# Changing a minibinder against a TetR-family protein

The starting design is a 63-residue minibinder that lays two helices and their adjoining loops against a TetR-family bacterial regulatory protein from Actinomycetes.

Target: MNEHAEGSSTRRKLLDAARSEFAENGIAGGRVNRIAERAGVNKERIYGYFGSKEKLFDAVIMEALTELGQAHPLTQETDLDEYIGAVFDFHRARPDLLRLLMWESLHYRKEDLPSDEARSQVYLDKVQSLAQLIGREADARTAISLFSLIGIAAWPSTVPQLLTMVTGGTEPAVDEATLRASIIELGKRAIGA

Starting design: MSEEEREFLDKVAKGILHDLKPGFPEETRELVKDMEPSMRAYLKDYAEENGDEEALAILEELE

This is the structural model for those sequences.
């Protein structure tokens, strides 16, 4: 039969199951047996498709980053207000990528972070697009600006409990539209646009 | 067994032996205990072919 279609379907099932498992439990707490059971496949096949539990985790993060980048590309023609708002909305609706990034940060020591050319290229391309968009060089300052922009857009969804505490005494209460507008404004200030 | 099938099983063996040592040894030991006897034999043969003394010792302990 069609080995390519079968392998692609199995790989997809494993990635989907792993994303949920790792977002909830982290890499150490996530279980290969539960992932295999949810995917409806033999647990050994994880190793055939991905090579290790850590490589499965890395693949899950890369797919989640790809999903965000394809849904909301950053190009030299991008409207910055629209982009910042879209990144904010994405994380508010789907905080699992942020959870995965935090688990990654807790799992790997800085010097032990896996090398990933494809993932690095995604960020290099975004830095280049931002540089063109704001009329600057694609240098360290622009890279830090992009990092800060994404951080501002993601922060309310990264630590929602802190957001609740900081805003919980305001009158009137902060609604989502006000938060979103404030995030867009702060993100634009972070890059000097 | 086809060459393609053997290549896939070698990837499986390499990955399991990798995780059997650092990182996730307890979980990976349980996985090995639950797998088909033919696959456990494959793991042992793979470890032996590659001179992986540490993996061989662990696999024999799990028997």
């Amino acid at each position: 039969m069609n080995e390519h279609a079968e392998g692609s379907s199995t790989r997809r099932k494993l990635l989907d199951a792993a994303r949920s498992e790792f977002a909830e439990n982290g890499i150490a707490g996530g279980r290969v047996n539960r992932i295999a059971e949810r995917a409806g496949v033999n647990k050994e096949r994880i190793y055939g498709y991905f090579g290790s539990k850590e490589k499965l985790f890395d693949a899950v993060i890369m797919e989640a980053l790809t999903e965000l980048g394809q849904a909301h590309p950053l190009t030299q023609e991008t409207d910055l207000d629209e982009y910042i708002g879209a990144v904010f909305d994405f994380h508010r609706a789907r905080p699992d990528l942020l959870r995965l990034l935090m688990w990654e940060s807790l799992h790997y020591r800085k010097e032990d972070l896996p090398s990933d050319e494809a993932r690095s290229q995604v960020y290099l391309d975004k830095v280049q697009s931002l540089a063109q968009l704001i009329g600057r060089e694609a240098d360290a300052r622009t890279a830090i600006s992009l990092f800060s922009l994404i951080g501002i857009a993601a922060w309310p969804s990264t630590v929602p409990q802190l957001l609740t505490m900081v805003t919980g005494g305001t009158e009137p209460a902060v609604d989502e539209a006000t938060l979103r507008a404030s995030i867009i404004e702060l993100g634009k200030r972070a890059i000097g646009a | 067994m086809s060459e393609e099938e053997r290549e896939f099983l070698d990837k499986v063996a390499k990955g399991i032996l990798h995780d059997l040592k650092p990182g996730f040894p307890e979980e990976t030991r349980e996985l090995v205990k639950d797998m088909e006897p033919s696959m456990r034999a494959y793991l042992k043969d793979y470890a032996e072919e590659n001179g992986d003394e540490e993996a061989l010792a662990i696999l024999e302990e799990l028997e």

The binder's first helix runs along the target's Glu44 to Lys53, while the following loop and second helix reach the target's Ile27, Arg31, Val32, Lys43 and Lys53. Every structure and binding outcome here is computed, not measured. Each round changes the incumbent, the best design so far.

## His18→Leu + Glu27→Gln + Thr28→Glu

The binder's Glu27 forms salt bridges with the target's Arg31 and Lys53 and a hydrogen bond to its Val32 backbone. His18 and Thr28 only graze the target's Ser52 and Tyr47, respectively. Is predicted binding better after these changes?

No, it is far worse, and the variant has no reliable placement. Neutral glutamine cannot form salt bridges, a plausible cause, though the other changes may contribute.

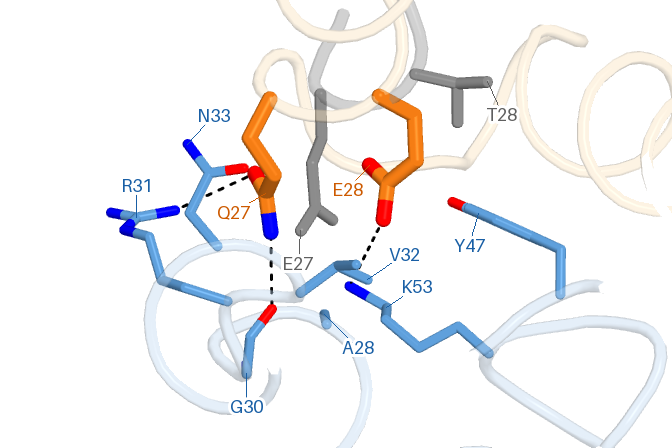
Glu27→Gln + Thr28→Glu near the target's Arg31, Tyr47 and Lys53, with old side chains gray, new ones orange and target residues blue. Dashes in these pictures mark polar contacts in a single prediction; the description keeps to bonds found in a majority of the models.

## Leu31→Asn

Leu31, in the binder's second helix, rests against the target's Lys43. Which way does predicted affinity move with asparagine here?

Sharply downward, with no dependable pose. In this sequence, leucine's hydrophobic contact with the lysine's carbon chain may help steady the interface, but that contact hardly explains so large a fall.

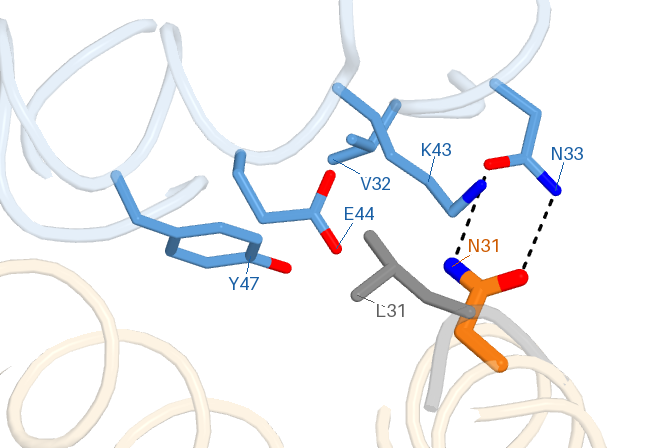
Leu31→Asn beside the target's Lys43 and Glu44.

## Glu4→Ser

Glu4, early in the binder's first helix, lies near the like charge of the target's Glu3. Would serine help or hurt the modelled interaction?

Neither, really, so the incumbent stays. Ser4 makes no lasting target contact, and the repulsion it removes probably matters little.

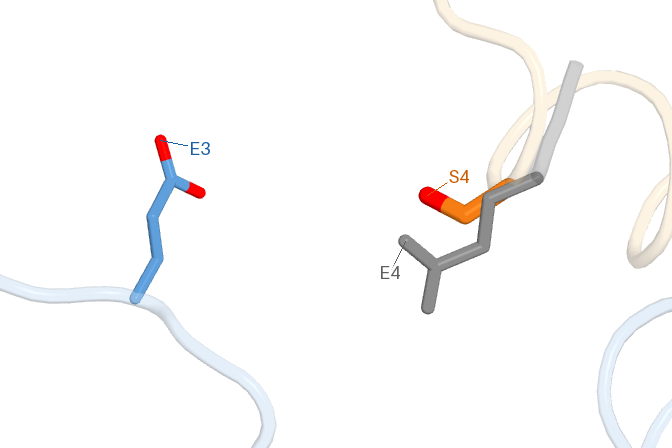
Glu4→Ser with the target's Glu3.

## Glu4→Asp + Gly15→Glu + Ile16→Phe

In the binder's first helix, Glu4 is near the target's Glu3, Gly15 skims its Tyr47 and Gly51, and Ile16 leans on Tyr47. How does this variant compare with the incumbent?

It is predicted to underperform badly, and its position is uncertain. Adding a side chain at 15 and a ring at 16 could crowd the target's Tyr47, although neither change is isolated.

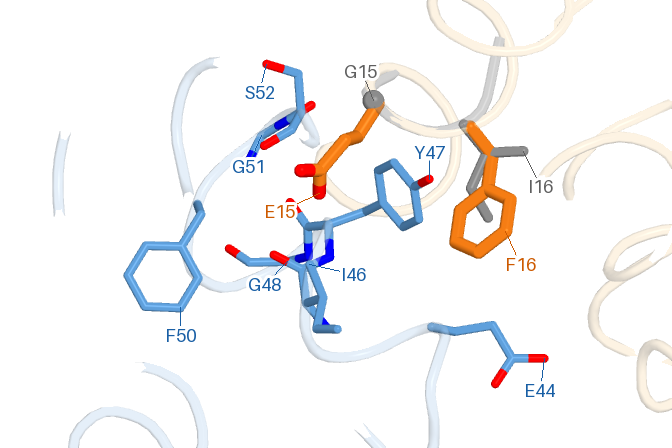
Ile16→Phe + Gly15→Glu, overlaid on the earlier pose, by the target's Tyr47 and Gly51.

## Lys11→Ser + Asp19→Ser + Phe24→Thr

The binder's Lys11 brushes the target's Tyr47 and Gly48. Asp19 hydrogen-bonds to the target's Tyr47 and Lys53 backbone, and the loop residue Phe24 nestles against its Ile27, Lys53 and Glu54. Does modelled binding improve?

No, it is much worse, and no clear pose emerges. All these side chains shrink, so lost aromatic packing and lost polar reach are both candidate causes.

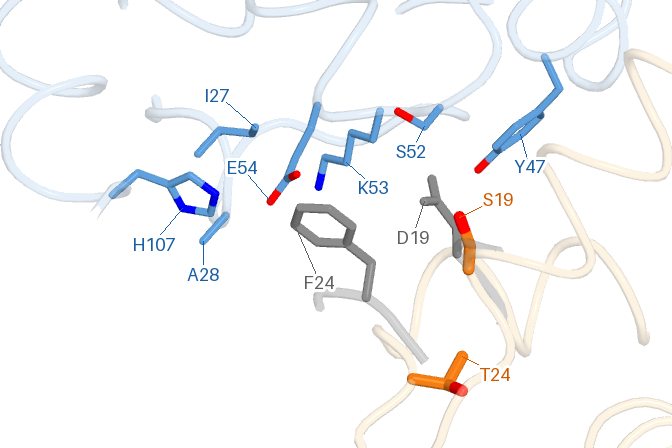
Phe24→Thr + Asp19→Ser, overlaid on the earlier pose, near the target's Ile27, Tyr47 and Lys53.

## Val12→Met + Asp19→Ser + Asp34→Asn

The binder's Val12 sits against the target's Glu44 and Tyr47, Asp19 bonds to its Tyr47 and Lys53, and Asp34 lightly touches its Lys43. Where does predicted affinity go?

Steeply down, leaving the binding mode unresolved. Methionine may be too long for valine's place. Asp19→Ser also recurs from the previous round, which makes it a suspect without proving it responsible.

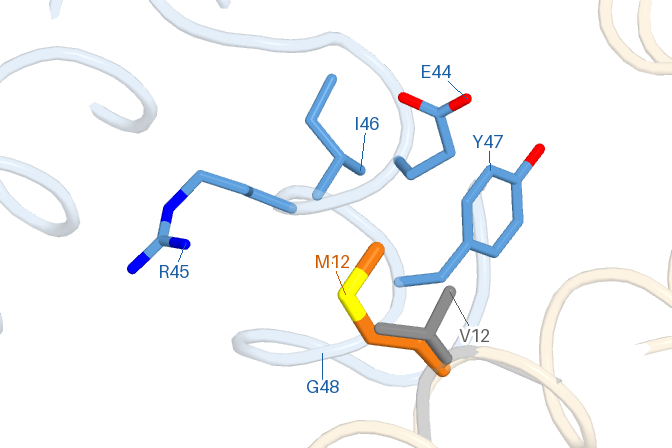
Val12→Met, overlaid on the earlier pose, against the target's Glu44 and Tyr47.

## Phe8→Arg

Phe8, in the binder's first helix, covers the target's Arg45, Gly48 and Tyr49. Would arginine help or hurt?

It hurts predicted binding greatly, and the complex cannot be placed with confidence. A flat, nonpolar ring likely suits the surface that glycine leaves open, whereas arginine would bring positive charge toward the target's Arg45.

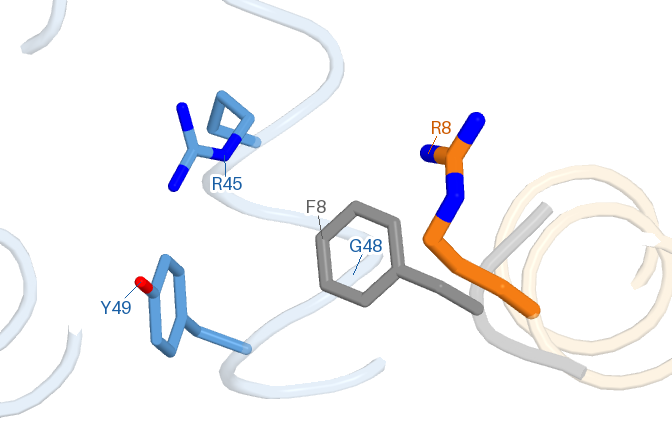
Phe8→Arg facing the target's Arg45, Gly48 and Tyr49.

## Val12→Asp

The binder's Val12 fits against the target's Glu44 and Tyr47. How does aspartate measure up against the incumbent?

It falls far short in the prediction, with no trustworthy pose. Aspartate lacks valine's β-branched shape and would put a negative charge beside the target's Glu44, probably an unfavorable pairing.

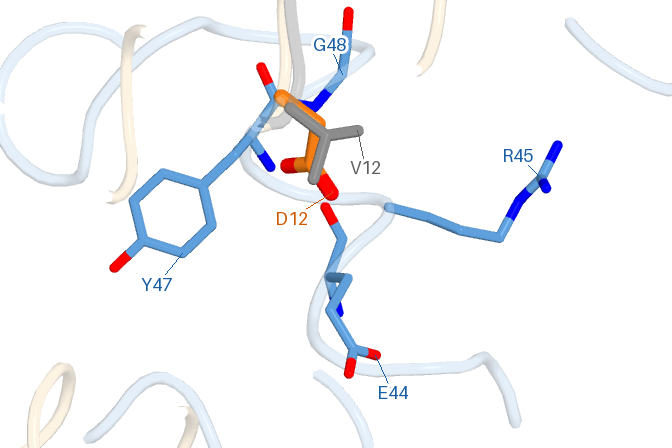
Val12→Asp, overlaid on the earlier pose, beside the target's Glu44 and Tyr47.

## Glu4→Asp + Phe8→Leu + Ile16→Leu

The binder's Glu4 neighbors the target's Glu3, Phe8 spans its Arg45, Gly48 and Tyr49, and Ile16 meets its Tyr47. Is computed binding better after these chemically mild changes?

No, it is far worse, and the docking is indefinite. Both leucines remain hydrophobic, suggesting that shape matters at 8 or 16, though the effects cannot be separated.

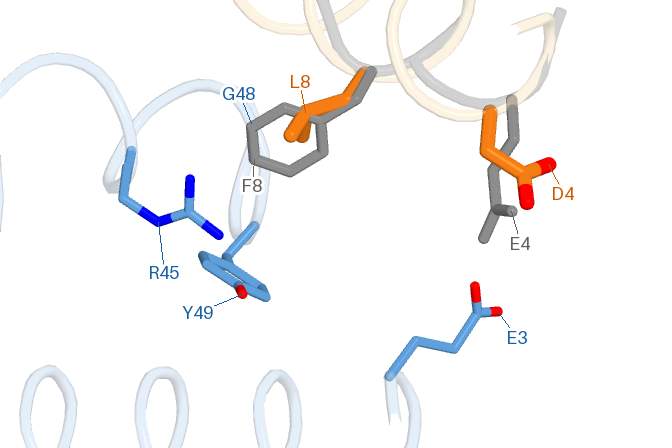
Phe8→Leu + Glu4→Asp, overlaid on the earlier pose, with the target's Glu3, Arg45 and Tyr49.

## Glu4→Leu + Glu27→Leu + Glu36→Ile

The binder's Glu4 is near the target's Glu3, Glu27 pairs with its Arg31 and Lys53, and the loop residue Glu36 grazes its Glu44. Which way do hydrophobic replacements move predicted affinity?

Far downward, without a settled pose. Leu27 can supply neither salt bridges nor a side-chain hydrogen bond, a likely cost, though it does not change alone.

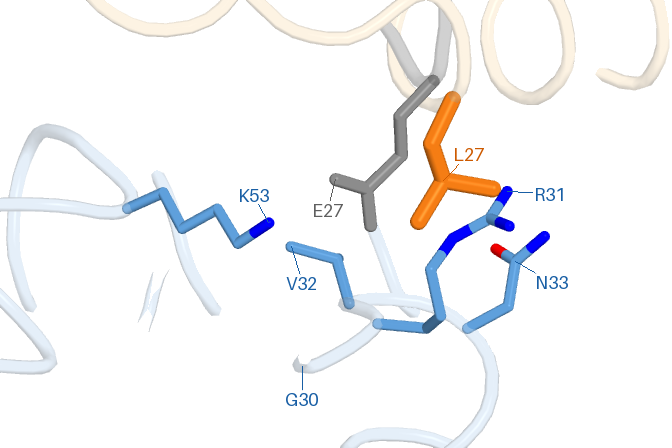
Glu27→Leu, overlaid on the earlier pose, among the target's Arg31, Val32 and Lys53.

## Ile16→Tyr + Glu27→Asp + Glu36→Ile

The binder's Ile16 contacts the target's Tyr47, Glu27 bridges its Arg31 and Lys53, and Glu36 just reaches its Glu44. Would this combination help or hurt?

It hurts the modelled interaction severely, and the placement is unreliable. Asp27 keeps the charge but may be too short to reach its partners. The bulkier Tyr16 or the change at 36 could equally be responsible.

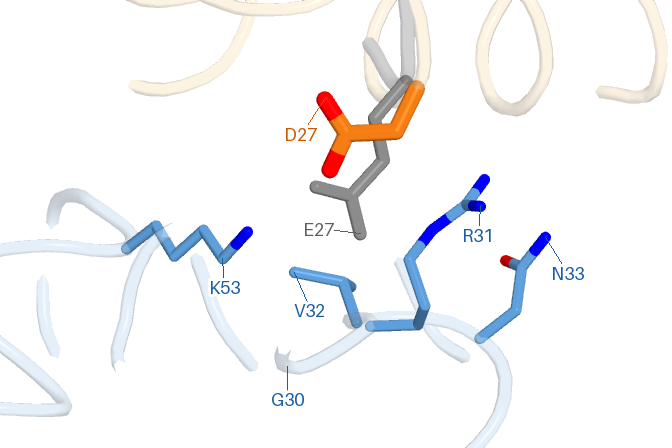
Glu27→Asp, overlaid on the earlier pose, near the target's Arg31, Val32 and Lys53.

## Glu36→Asp

Glu36, in the loop after the binder's second helix, has only a glancing contact with the target's Glu44. How does the shorter acid compare with the incumbent?

It is predicted to underperform, less drastically than the earlier losses, and its pose is also doubtful. The contacts do not explain this.

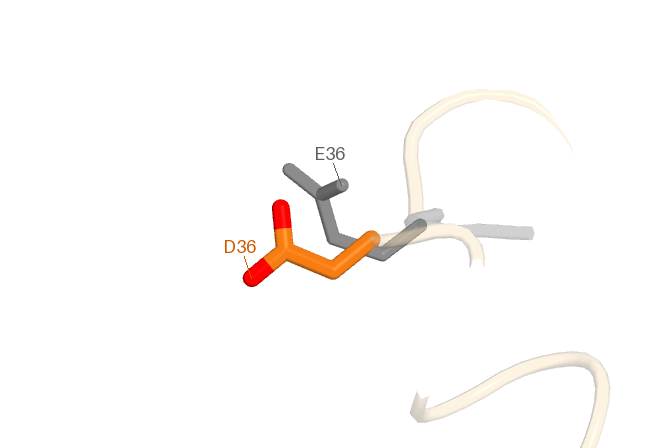
Glu36→Asp, with no target residue close enough to be drawn.

## Ile16→Asp

The binder's Ile16 lies against the target's Tyr47. Is predicted binding better with aspartate?

No, it is much worse, with no well-defined complex. A charged group probably substitutes poorly for nonpolar packing against the tyrosine ring.

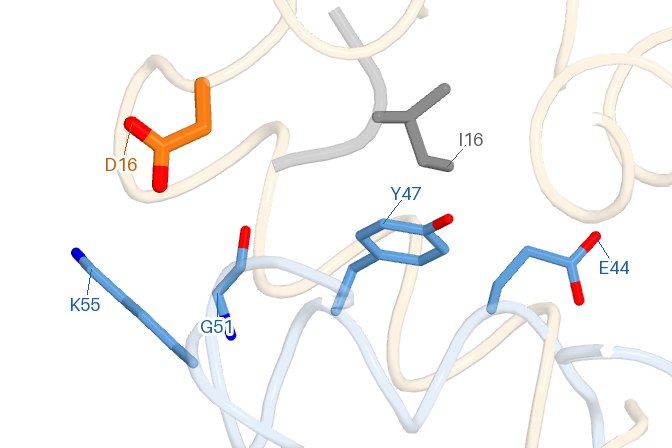
Ile16→Asp, overlaid on the earlier pose, next to the target's Tyr47.

## Val12→Thr + Arg29→Lys + Leu31→Asn

The binder's Val12 touches the target's Glu44 and Tyr47, and Leu31 its Lys43. Arg29, in the second helix, has no persistent target contact. Which way does predicted affinity move?

Strongly upward, and this variant becomes the incumbent with all three changes. Thr12 stays against the target's Glu44 and hydrogen-bonds to its Gly48 backbone, though it no longer packs against Tyr47. Asn31 still contacts the target's Lys43, Lys29 makes no stable contact, and Asp19 loses its hydrogen bond to the target's Tyr47.

Threonine keeps valine's compact branching while adding a hydroxyl, an appealing explanation that no variant isolates. Leu31→Asn fared very poorly alone, so its effect seems to depend on the accompanying changes.

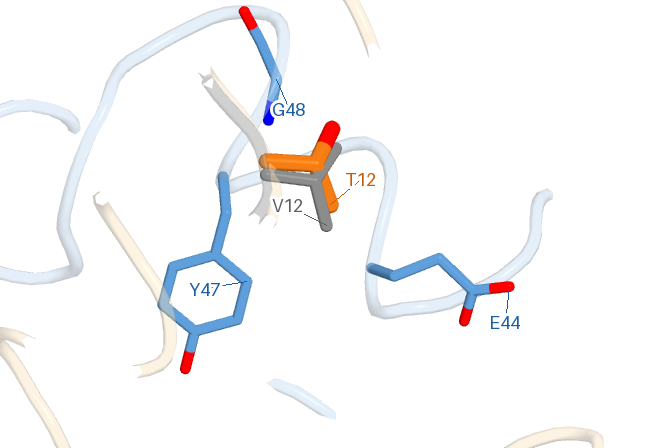
Val12→Thr beside the target's Glu44, Tyr47 and Gly48.

## Pro22→Tyr

Pro22, at the end of the binder's first helix, has no regular contact with the target. Would tyrosine help or hurt the new incumbent?

It helps predicted binding greatly and is carried forward. Tyr22 makes no consistent target contact either, and the binder's Glu30 loses a salt bridge with the target's Arg31, so contacts do not explain the gain. Replacing proline might reshape the turn leading to the binder's Phe24.

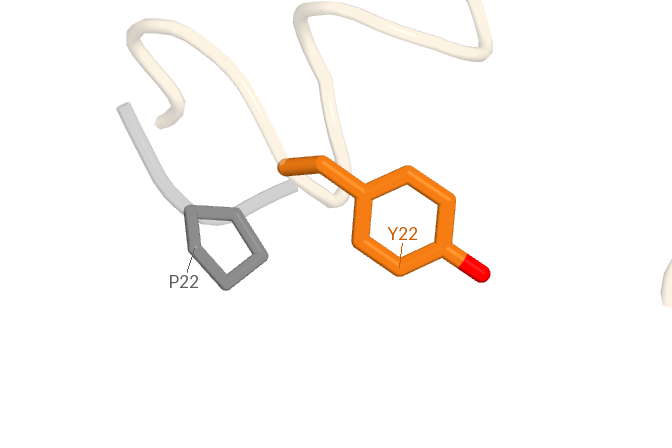
Pro22→Tyr, with no target residue near enough to be shown.

## The final design

The best design carries Val12→Thr + Pro22→Tyr + Arg29→Lys + Leu31→Asn. It is predicted to bind far better than the start, with a confidently modelled interface.

Final design: MSEEEREFLDKTAKGILHDLKYGFPEETKENVKDMEPSMRAYLKDYAEENGDEEALAILEELE

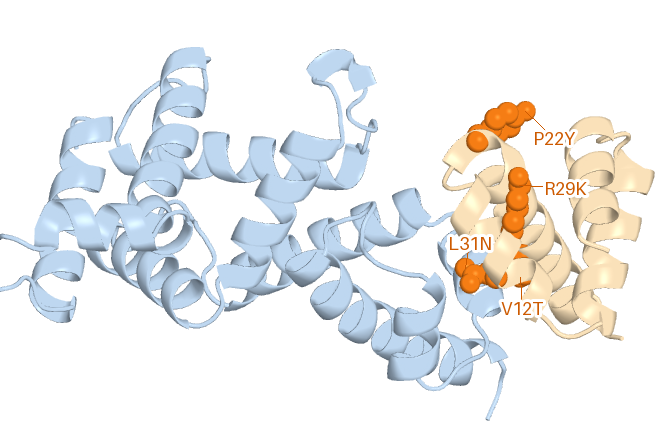
The whole final complex, with the target pale blue, the binder pale orange and side chains that differ from the start as orange spheres.

## What this target wants

Along the binder's first helix, the predictions favor an aromatic Phe8 over the target's Arg45, Gly48 and Tyr49, a compact Thr12 bonding to its Gly48 backbone, and a nonpolar Ile16 against its Tyr47. They disfavor arginine at 8 and aspartate at 12 or 16, each tested alone.

Around the target's Lys53, they favor keeping Asp19 for its backbone hydrogen bond, Phe24 for packing, and Glu27 for a salt bridge and a bond to the target's Val32 backbone. These positions, like Gly15, change only in combinations, so the evidence is less direct.

In the final model, the binder's Asn31 contacts the target's Lys43 and Asp34 forms a salt bridge with it, while Met35 and Met39 meet its Glu44 and Lys11 meets its Gly48. The predictions support Asn31 only alongside Thr12 and Lys29. At the margins, they tolerate serine at 4, prefer glutamate to aspartate at 36, and strongly favor tyrosine over proline at 22.